# Side-chain changes in a nanobody against a dioxygenase ferredoxin

The starting design is a 116-residue nanobody, modelled against the ferredoxin subunit of bifunctional 3-phenylpropionate/cinnamic acid dioxygenase. All structures and binding outcomes here come from computation, and none has been measured.

Target: MTAESSSENTRWVRVCAVGDLDDDDAVRLDSRPPVSVFRSNGEYFCVDDTCTHETYSLADGWIENCVVECPLHMAKFCLRTGRPLNPPATTAVGTHPVRIEGGDIHVGLPDSYELKEGARSGTA

Starting design: QVQLVESGGGLVRTGGSLRLSCAASGSISSIFLVKWYRQAPGLQREWIATIASSGRTYYASSVEGRFTGSRENEETVYLYLNNLEPEDTAVYYCEVFLNRKKVSYWGQGTQVTVSS

The two are predicted to dock like this:
Amino acid sequence: MTAESSSENTRWVRVCAVGDLDDDDAVRLDSRPPVSVFRSNGEYFCVDDTCTHETYSLADGWIENCVVECPLHMAKFCLRTGRPLNPPATTAVGTHPVRIEGGDIHVGLPDSYELKEGARSGTA
Amino acid sequence: QVQLVESGGGLVRTGGSLRLSCAASGSISSIFLVKWYRQAPGLQREWIATIASSGRTYYASSVEGRFTGSRENEETVYLYLNNLEPEDTAVYYCEVFLNRKKVSYWGQGTQVTVSS
């Protein structure tokens, strides 16, 4: 048994085509914990999807200038760092790397994140 | 031009049920969020539910377990009010967001009256 067998690796997961995510929009991935990919000002971000103030999906929030706002209580998070920008949130959301390959958006998730059966983004 | 129509209010006895609807019309309108509020006489307007285009729903603790929101289609959202109590008597309003910008449209309100 080797010591490196217990290290947590990053698993790269395809989310969607670049053309499926417009500026100021989001795509939620039904991983456990859930994560969401955001596009703002032409940049891509991935953060844990659950607002740390209330159990609310950040993918359903307002996006502007690389900030997401929970529509329930105005808690804002920086998409670059995951840090809360104002009360009532005081705890950051996790962030994850994003990579564009072959016109597709990929996110790097720790192995501890479980992908849901048929992890599909985008329903009509 | 966007027109918002609320309906489904009325008089019901304690323990009864109603279905409120919030419909946007005027073009191909894709509802992003609907927030439901209520206002009882002499009280401040209270948020009670949010229904997102994703199908996710969120509730204030005062109604959780009794009220259920659902998206019927891209233009219409329902709020099912179950196990109604006299304290639920209020004018119910929807606030509709048609895009991810913070620009919203309000309905006229629909009265819900719960008799003992």

Numbering is sequential along each chain rather than by an antibody convention. The binder's CDR2 gathers around target D60: A52 packs against it, S54 and Y58 hydrogen-bond to it, and R56 forms a salt bridge. F32 of CDR1 also rests there. Binder L33, F97 and K102 lie against target W62, while binder K35 hydrogen-bonds to the target's P71 backbone. In CDR3, R100, K101 and K102 pair with target D25, D24 and E69, respectively.

Each variant is built from and compared with the template, the best design up to that point.

## 1. F32→Y and S54→N

Our model estimates that F32→Y with S54→N greatly diminishes binding. Both positions face target D60 in the template, and both side chains grow, which may crowd that site. The variant has no reliable pose in which to check this.

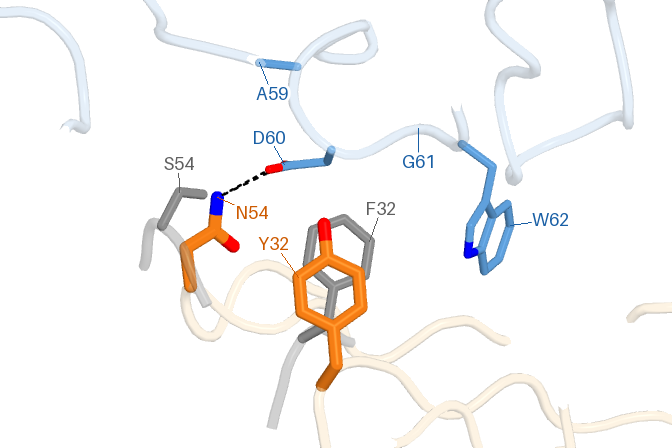
F32→Y and S54→N near target D60 and W62, with old side chains in gray, new ones in orange and target residues in blue. Only one of the repeated predictions is pictured each time, with dashes for its possible hydrogen bonds; the text goes by what most predictions agree on, which may be fewer bonds.

## 2. F32→V, A52→N and Y58→H

For F32→V, A52→N and Y58→H, the predicted effect is strongly unfavorable. All three original residues contact target D60, and Y58 also meets target Y56 and the S57 backbone. No placement is dependable, so disruption around D60 remains only a plausible cause.

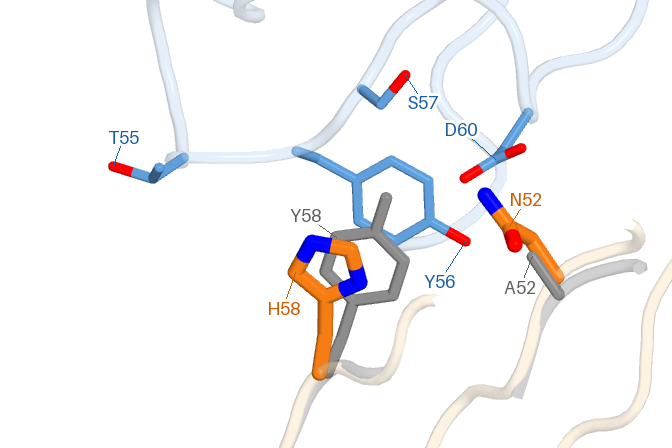
Y58→H and A52→N near target Y56, S57 and D60, with the variant laid onto the earlier design's pose.

## 3. F32→W and R100→N

With F32→W and R100→N, predicted affinity falls. W32 packs against target W62 instead of D60. Short, neutral N100 only grazes the target, giving up arginine's salt bridge to D25, its packing on I63 and its hydrogen bonds to the A59 and G61 backbone. These losses probably matter, although the changes are not separated.

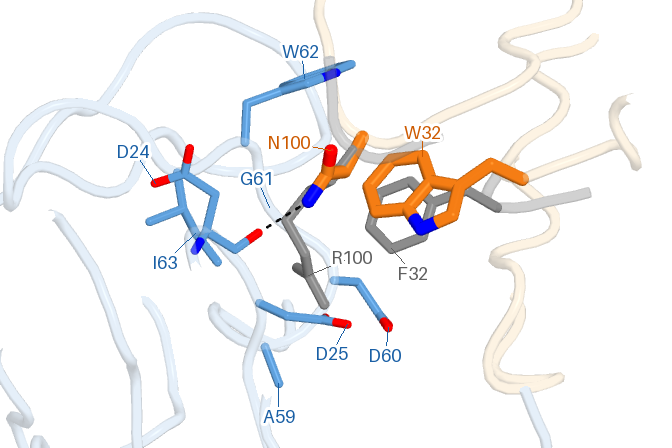
R100→N and F32→W beside target D25, D60, W62 and I63.

## 4. K35→L and K102→R

Our model estimates that K35→L with K102→R boosts binding. L35 gives up the hydrogen bond to target P71 and makes no lasting contact. R102 keeps the salt bridge to target E69 and the packing on W62, and now packs against E69 too. Binder R100 trades its bond to G61 for a backbone-to-backbone bond with target I63.

Removing a charge near hydrophobic surface may help, as may arginine's broader tip. Both changes enter the template.

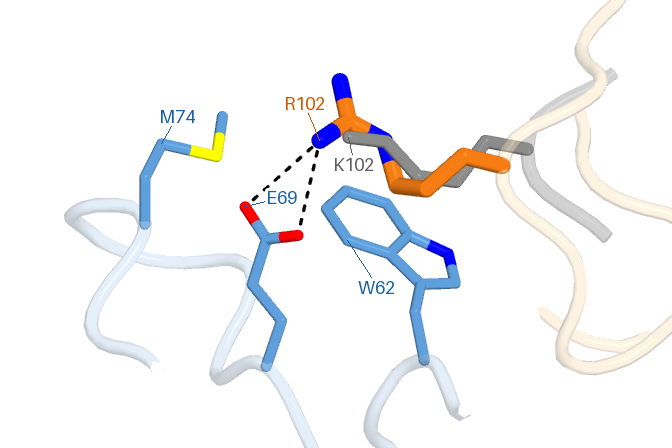
K102→R beside target W62, E69 and M74.

## 5. F32→Q and R102→M

The computed effect of F32→Q and R102→M is strongly unfavorable. The binder loses an aromatic ring beside target D60, and uncharged methionine cannot form the salt bridge to target E69. Either could matter, but the pose is too uncertain to tell.

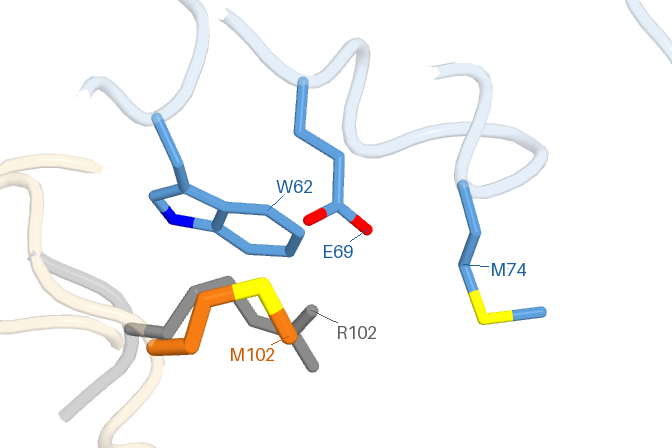
R102→M beside target W62, E69 and M74.

## 6. F32→K and T50→G

When the binder takes F32→K and T50→G, its expected affinity drops sharply. Lysine might seem suited to target D60, yet K32 holds no consistent contact where phenylalanine packed. G50 loses threonine's light touch on target Y56 and L72. Lost packing may outweigh the hydrogen bonds gained by binder R100 and K101.

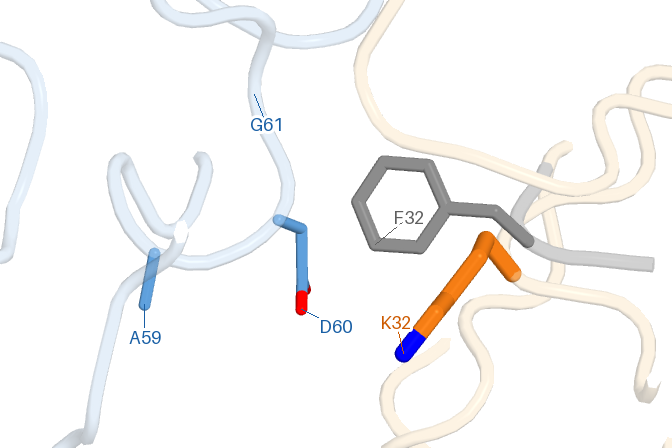
F32→K near target A59, D60 and G61.

## 7. F97→E, L98→I and R102→P

Our model estimates that F97→E, L98→I and R102→P weaken binding severely. E97 still packs on target W62 and adds a hydrogen bond, but brings negative charge to an acidic surface. P102 touches W62 without pairing with E69, and binder R100 loses its backbone bond to target I63, so proline may also distort the loop. Position 98 has no stable target contact before or after.

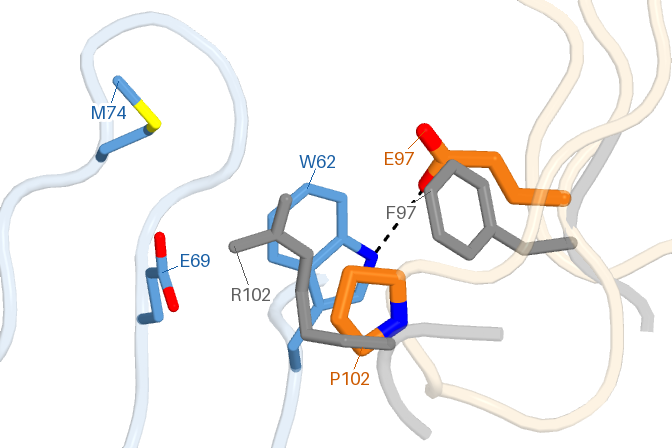
R102→P and F97→E near target W62 and E69.

## 8. L35→K and K101→R

The predicted effect of L35→K and K101→R is unfavorable. K35 regains its hydrogen bond to the target's P71 backbone. R101 bonds to target W62 through its own backbone, but lacks lysine's packing and salt bridge with D24. The result is consistent with leucine being preferable at 35, though the lost salt bridge could also account for it.

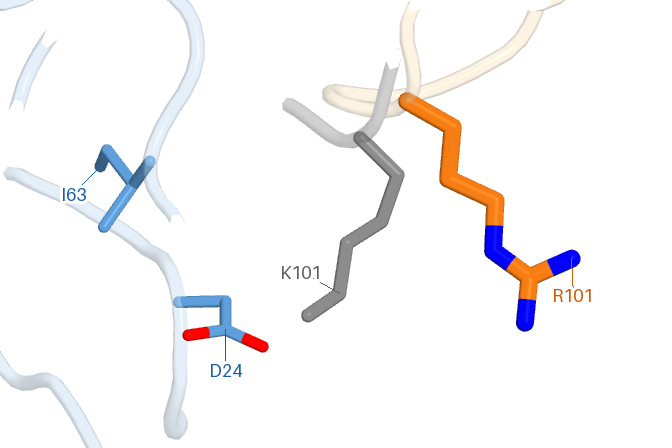
K101→R near target D24 and I63.

## 9. F97→W and R100→H

With F97→W and R100→H, modelled affinity falls steeply. The larger ring at 97 does not keep phenylalanine's packing on target W62. H100, shorter than arginine and mostly neutral, merely brushes W62 and loses the links to target D25, A59 and I63. CDR3 thus appears to lose much of its hold.

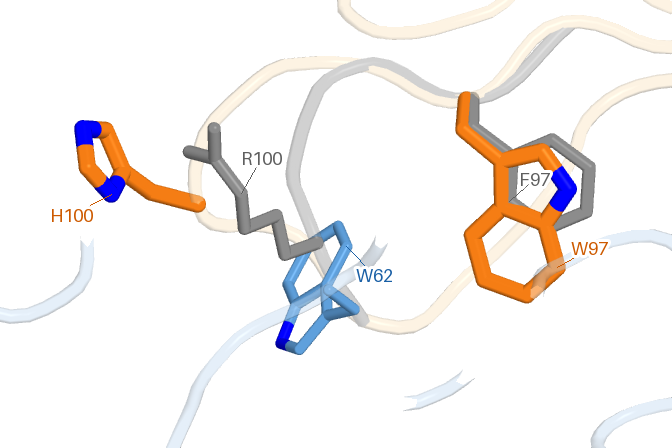
R100→H and F97→W near target W62, with the old binder laid onto the new pose.

## 10. S54→T and F97→L

Our model estimates that S54→T with F97→L greatly reduces binding. Threonine keeps a hydroxyl but adds a methyl group beside target D60, while leucine removes the ring that lay against target W62. With no trustworthy pose, the cost cannot be assigned to either.

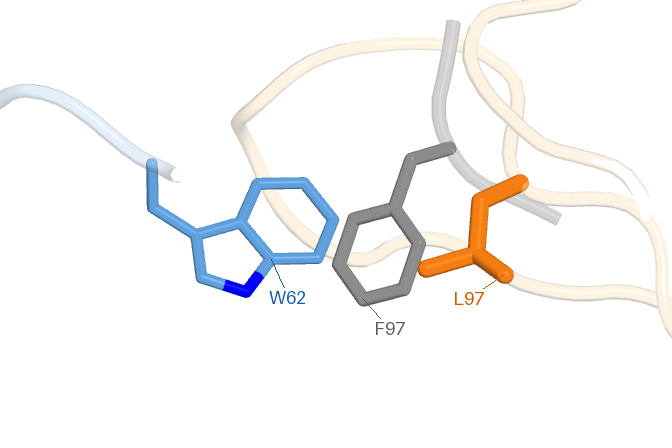
F97→L beside target W62.

## 11. F32→Y and L35→D

For F32→Y with L35→D, the computed effect is strongly unfavorable. Y32 keeps the packing on target D60 and adds hydrogen bonds to the backbone of A59, D60 and G61. D35 only skims target L72. An unpaired carboxylate near hydrophobic residues is a likely liability, but tyrosine at 32, also present in variant 1, may share the cost.

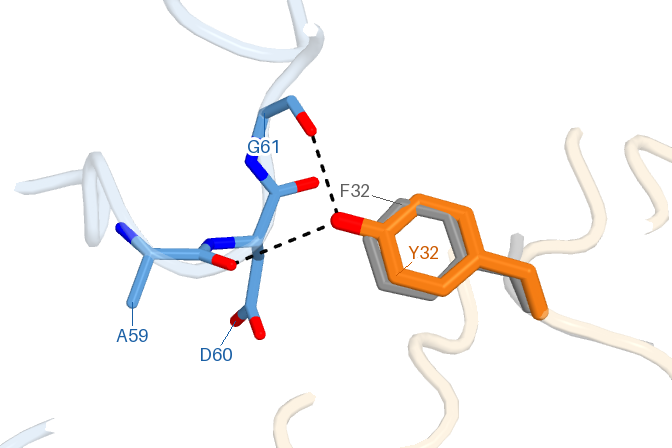
F32→Y beside target A59, D60 and G61.

## 12. R56→N and Y58→E

Under R56→N and Y58→E, predicted affinity declines sharply. Asparagine removes a positive charge close to target R28, but also the salt bridge to D60. Glutamate puts an acid where tyrosine packed on target Y56 and hydrogen-bonded to D60. Repulsion from D60 is plausible, although the model settles on no clear pose.

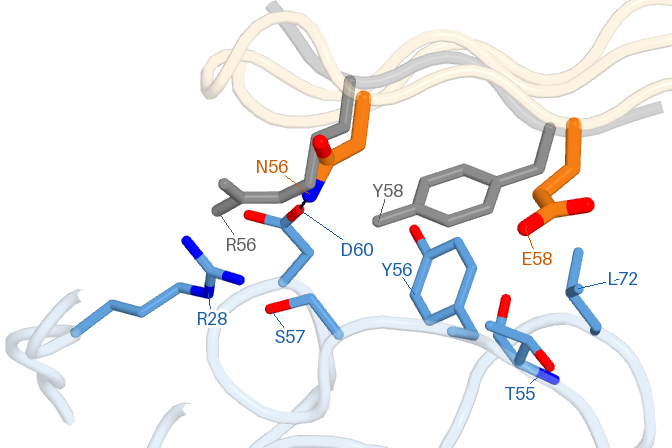
Y58→E and R56→N near target R28, Y56, S57 and D60.

## 13. T50→L and R102→K

Our model estimates that T50→L with R102→K strengthens binding. Where threonine made only glancing contact, L50 packs against target Y56, P71 and L72. Binder L33 and Y58 gain packing on P71 and L72, respectively, while Y58 loses its bond to D60.

K102 keeps arginine's contacts with target W62 and E69, so better filling of the hydrophobic patch is the likelier explanation. Both changes are carried forward.

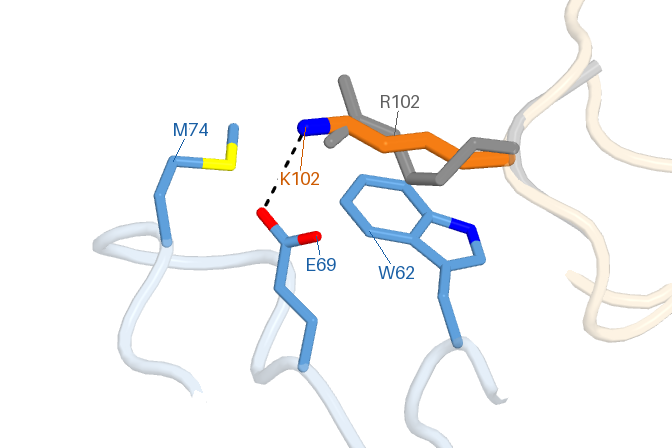
R102→K beside target W62, E69 and M74.

## 14. A52→S and K101→L

The expected effect of A52→S and K101→L is strongly unfavorable. S52 stays against target D60 and adds a hydrogen bond. L101 packs on target D24, which lysine only grazes in this template. The contacts do not explain the decline, though losing a positive charge near D24 may contribute.

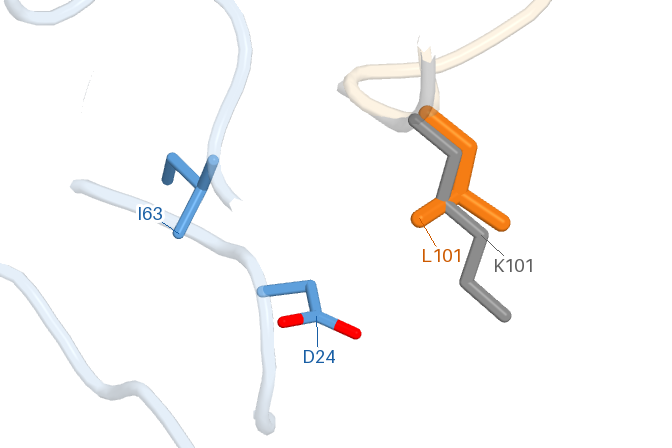
K101→L near target D24 and I63.

## 15. F32→L, Y58→I and K102→N

With F32→L, Y58→I and K102→N, computed affinity falls a long way. The changes remove rings that packed on target D60, Y56 and L72, along with the charge that paired with E69. The variant cannot be placed reliably, leaving their individual roles open.

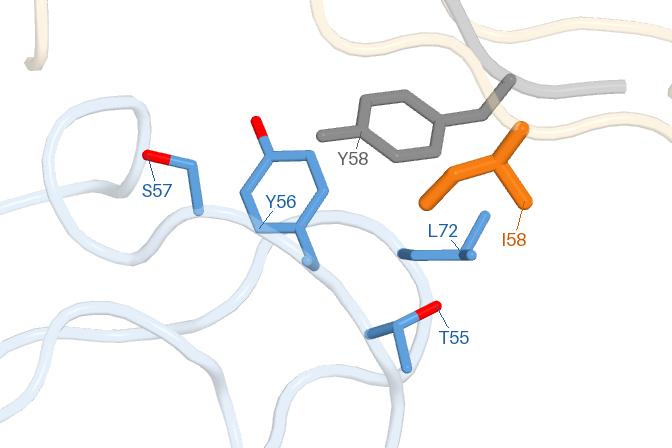
Y58→I near target Y56, S57 and L72.

## 16. Y58→G, F97→Y and K102→R

Our model estimates that Y58→G, F97→Y and K102→R improve binding. G58 gives up tyrosine's packing and its hydrogen bond to the target's S57 backbone, leaving a faint contact with L72. Y97 retains the packing on target W62, and R102 keeps both W62 and the E69 salt bridge.

Binder L35 now reaches target W62, and binder R56 packs on target Y56. Removing the ring at 58 may let its neighbors settle closer, but no change is isolated. All three are kept.

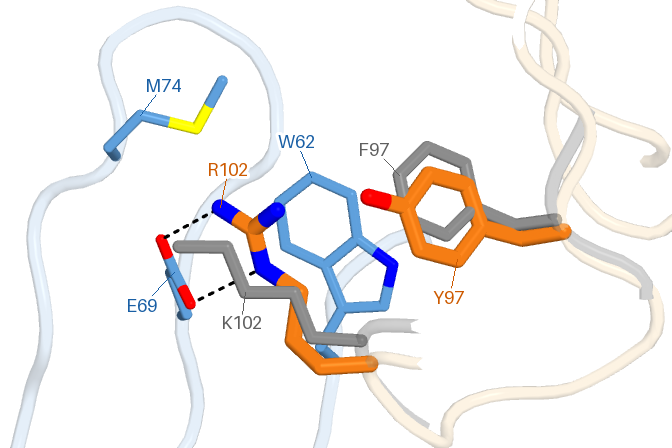
K102→R and F97→Y beside target W62, E69 and M74.

## The final design and what the target favors

Variant 16 is the best design overall, with a confidently modelled interface and far better predicted binding than the start. It carries K35→L, T50→L, Y58→G, F97→Y and K102→R.

Final design: QVQLVESGGGLVRTGGSLRLSCAASGSISSIFLVLWYRQAPGLQREWIALIASSGRTGYASSVEGRFTGSRENEETVYLYLNNLEPEDTAVYYCEVYLNRKRVSYWGQGTQVTVSS

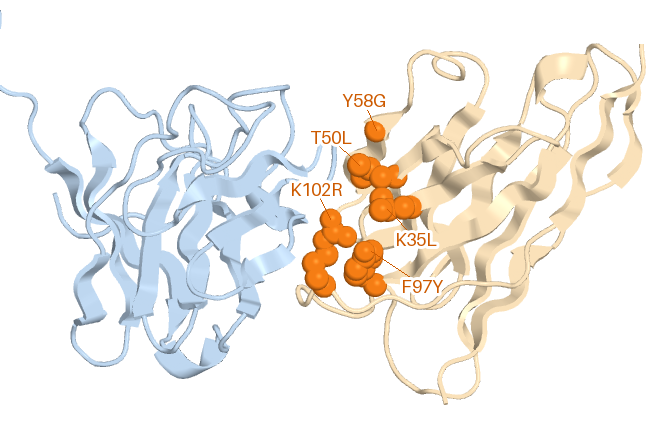
The final complex, with the target in pale blue, the binder in pale orange and side chains that differ from the start as orange spheres.

Because changes always come in groups, preferences at single positions are inferences. The predictions favor hydrophobic packing against target Y56, W62, P71 and L72, supplied by binder L33, L35, W47 and L50 and by phenylalanine or tyrosine at 97. Around target D60, they favor keeping F32, a small A52, the hydroxyl of S54 and the charge of R56. Position 58 can do without its ring, at least as glycine alongside L50.

In CDR3, the predictions favor arginine at 100, reaching target D25 and the A59 backbone, and lysine or arginine at 102 for target E69. K101 is best retained, although it makes no firm contact in the final design.

The predictions weigh against acidic residues at binder positions 35, 58 and 97, loss of positive charge at 56 or 100–102, and replacement of F32. They also caution against trading packing or charge for an extra hydrogen bond, since several variants gain such bonds and still fare much worse.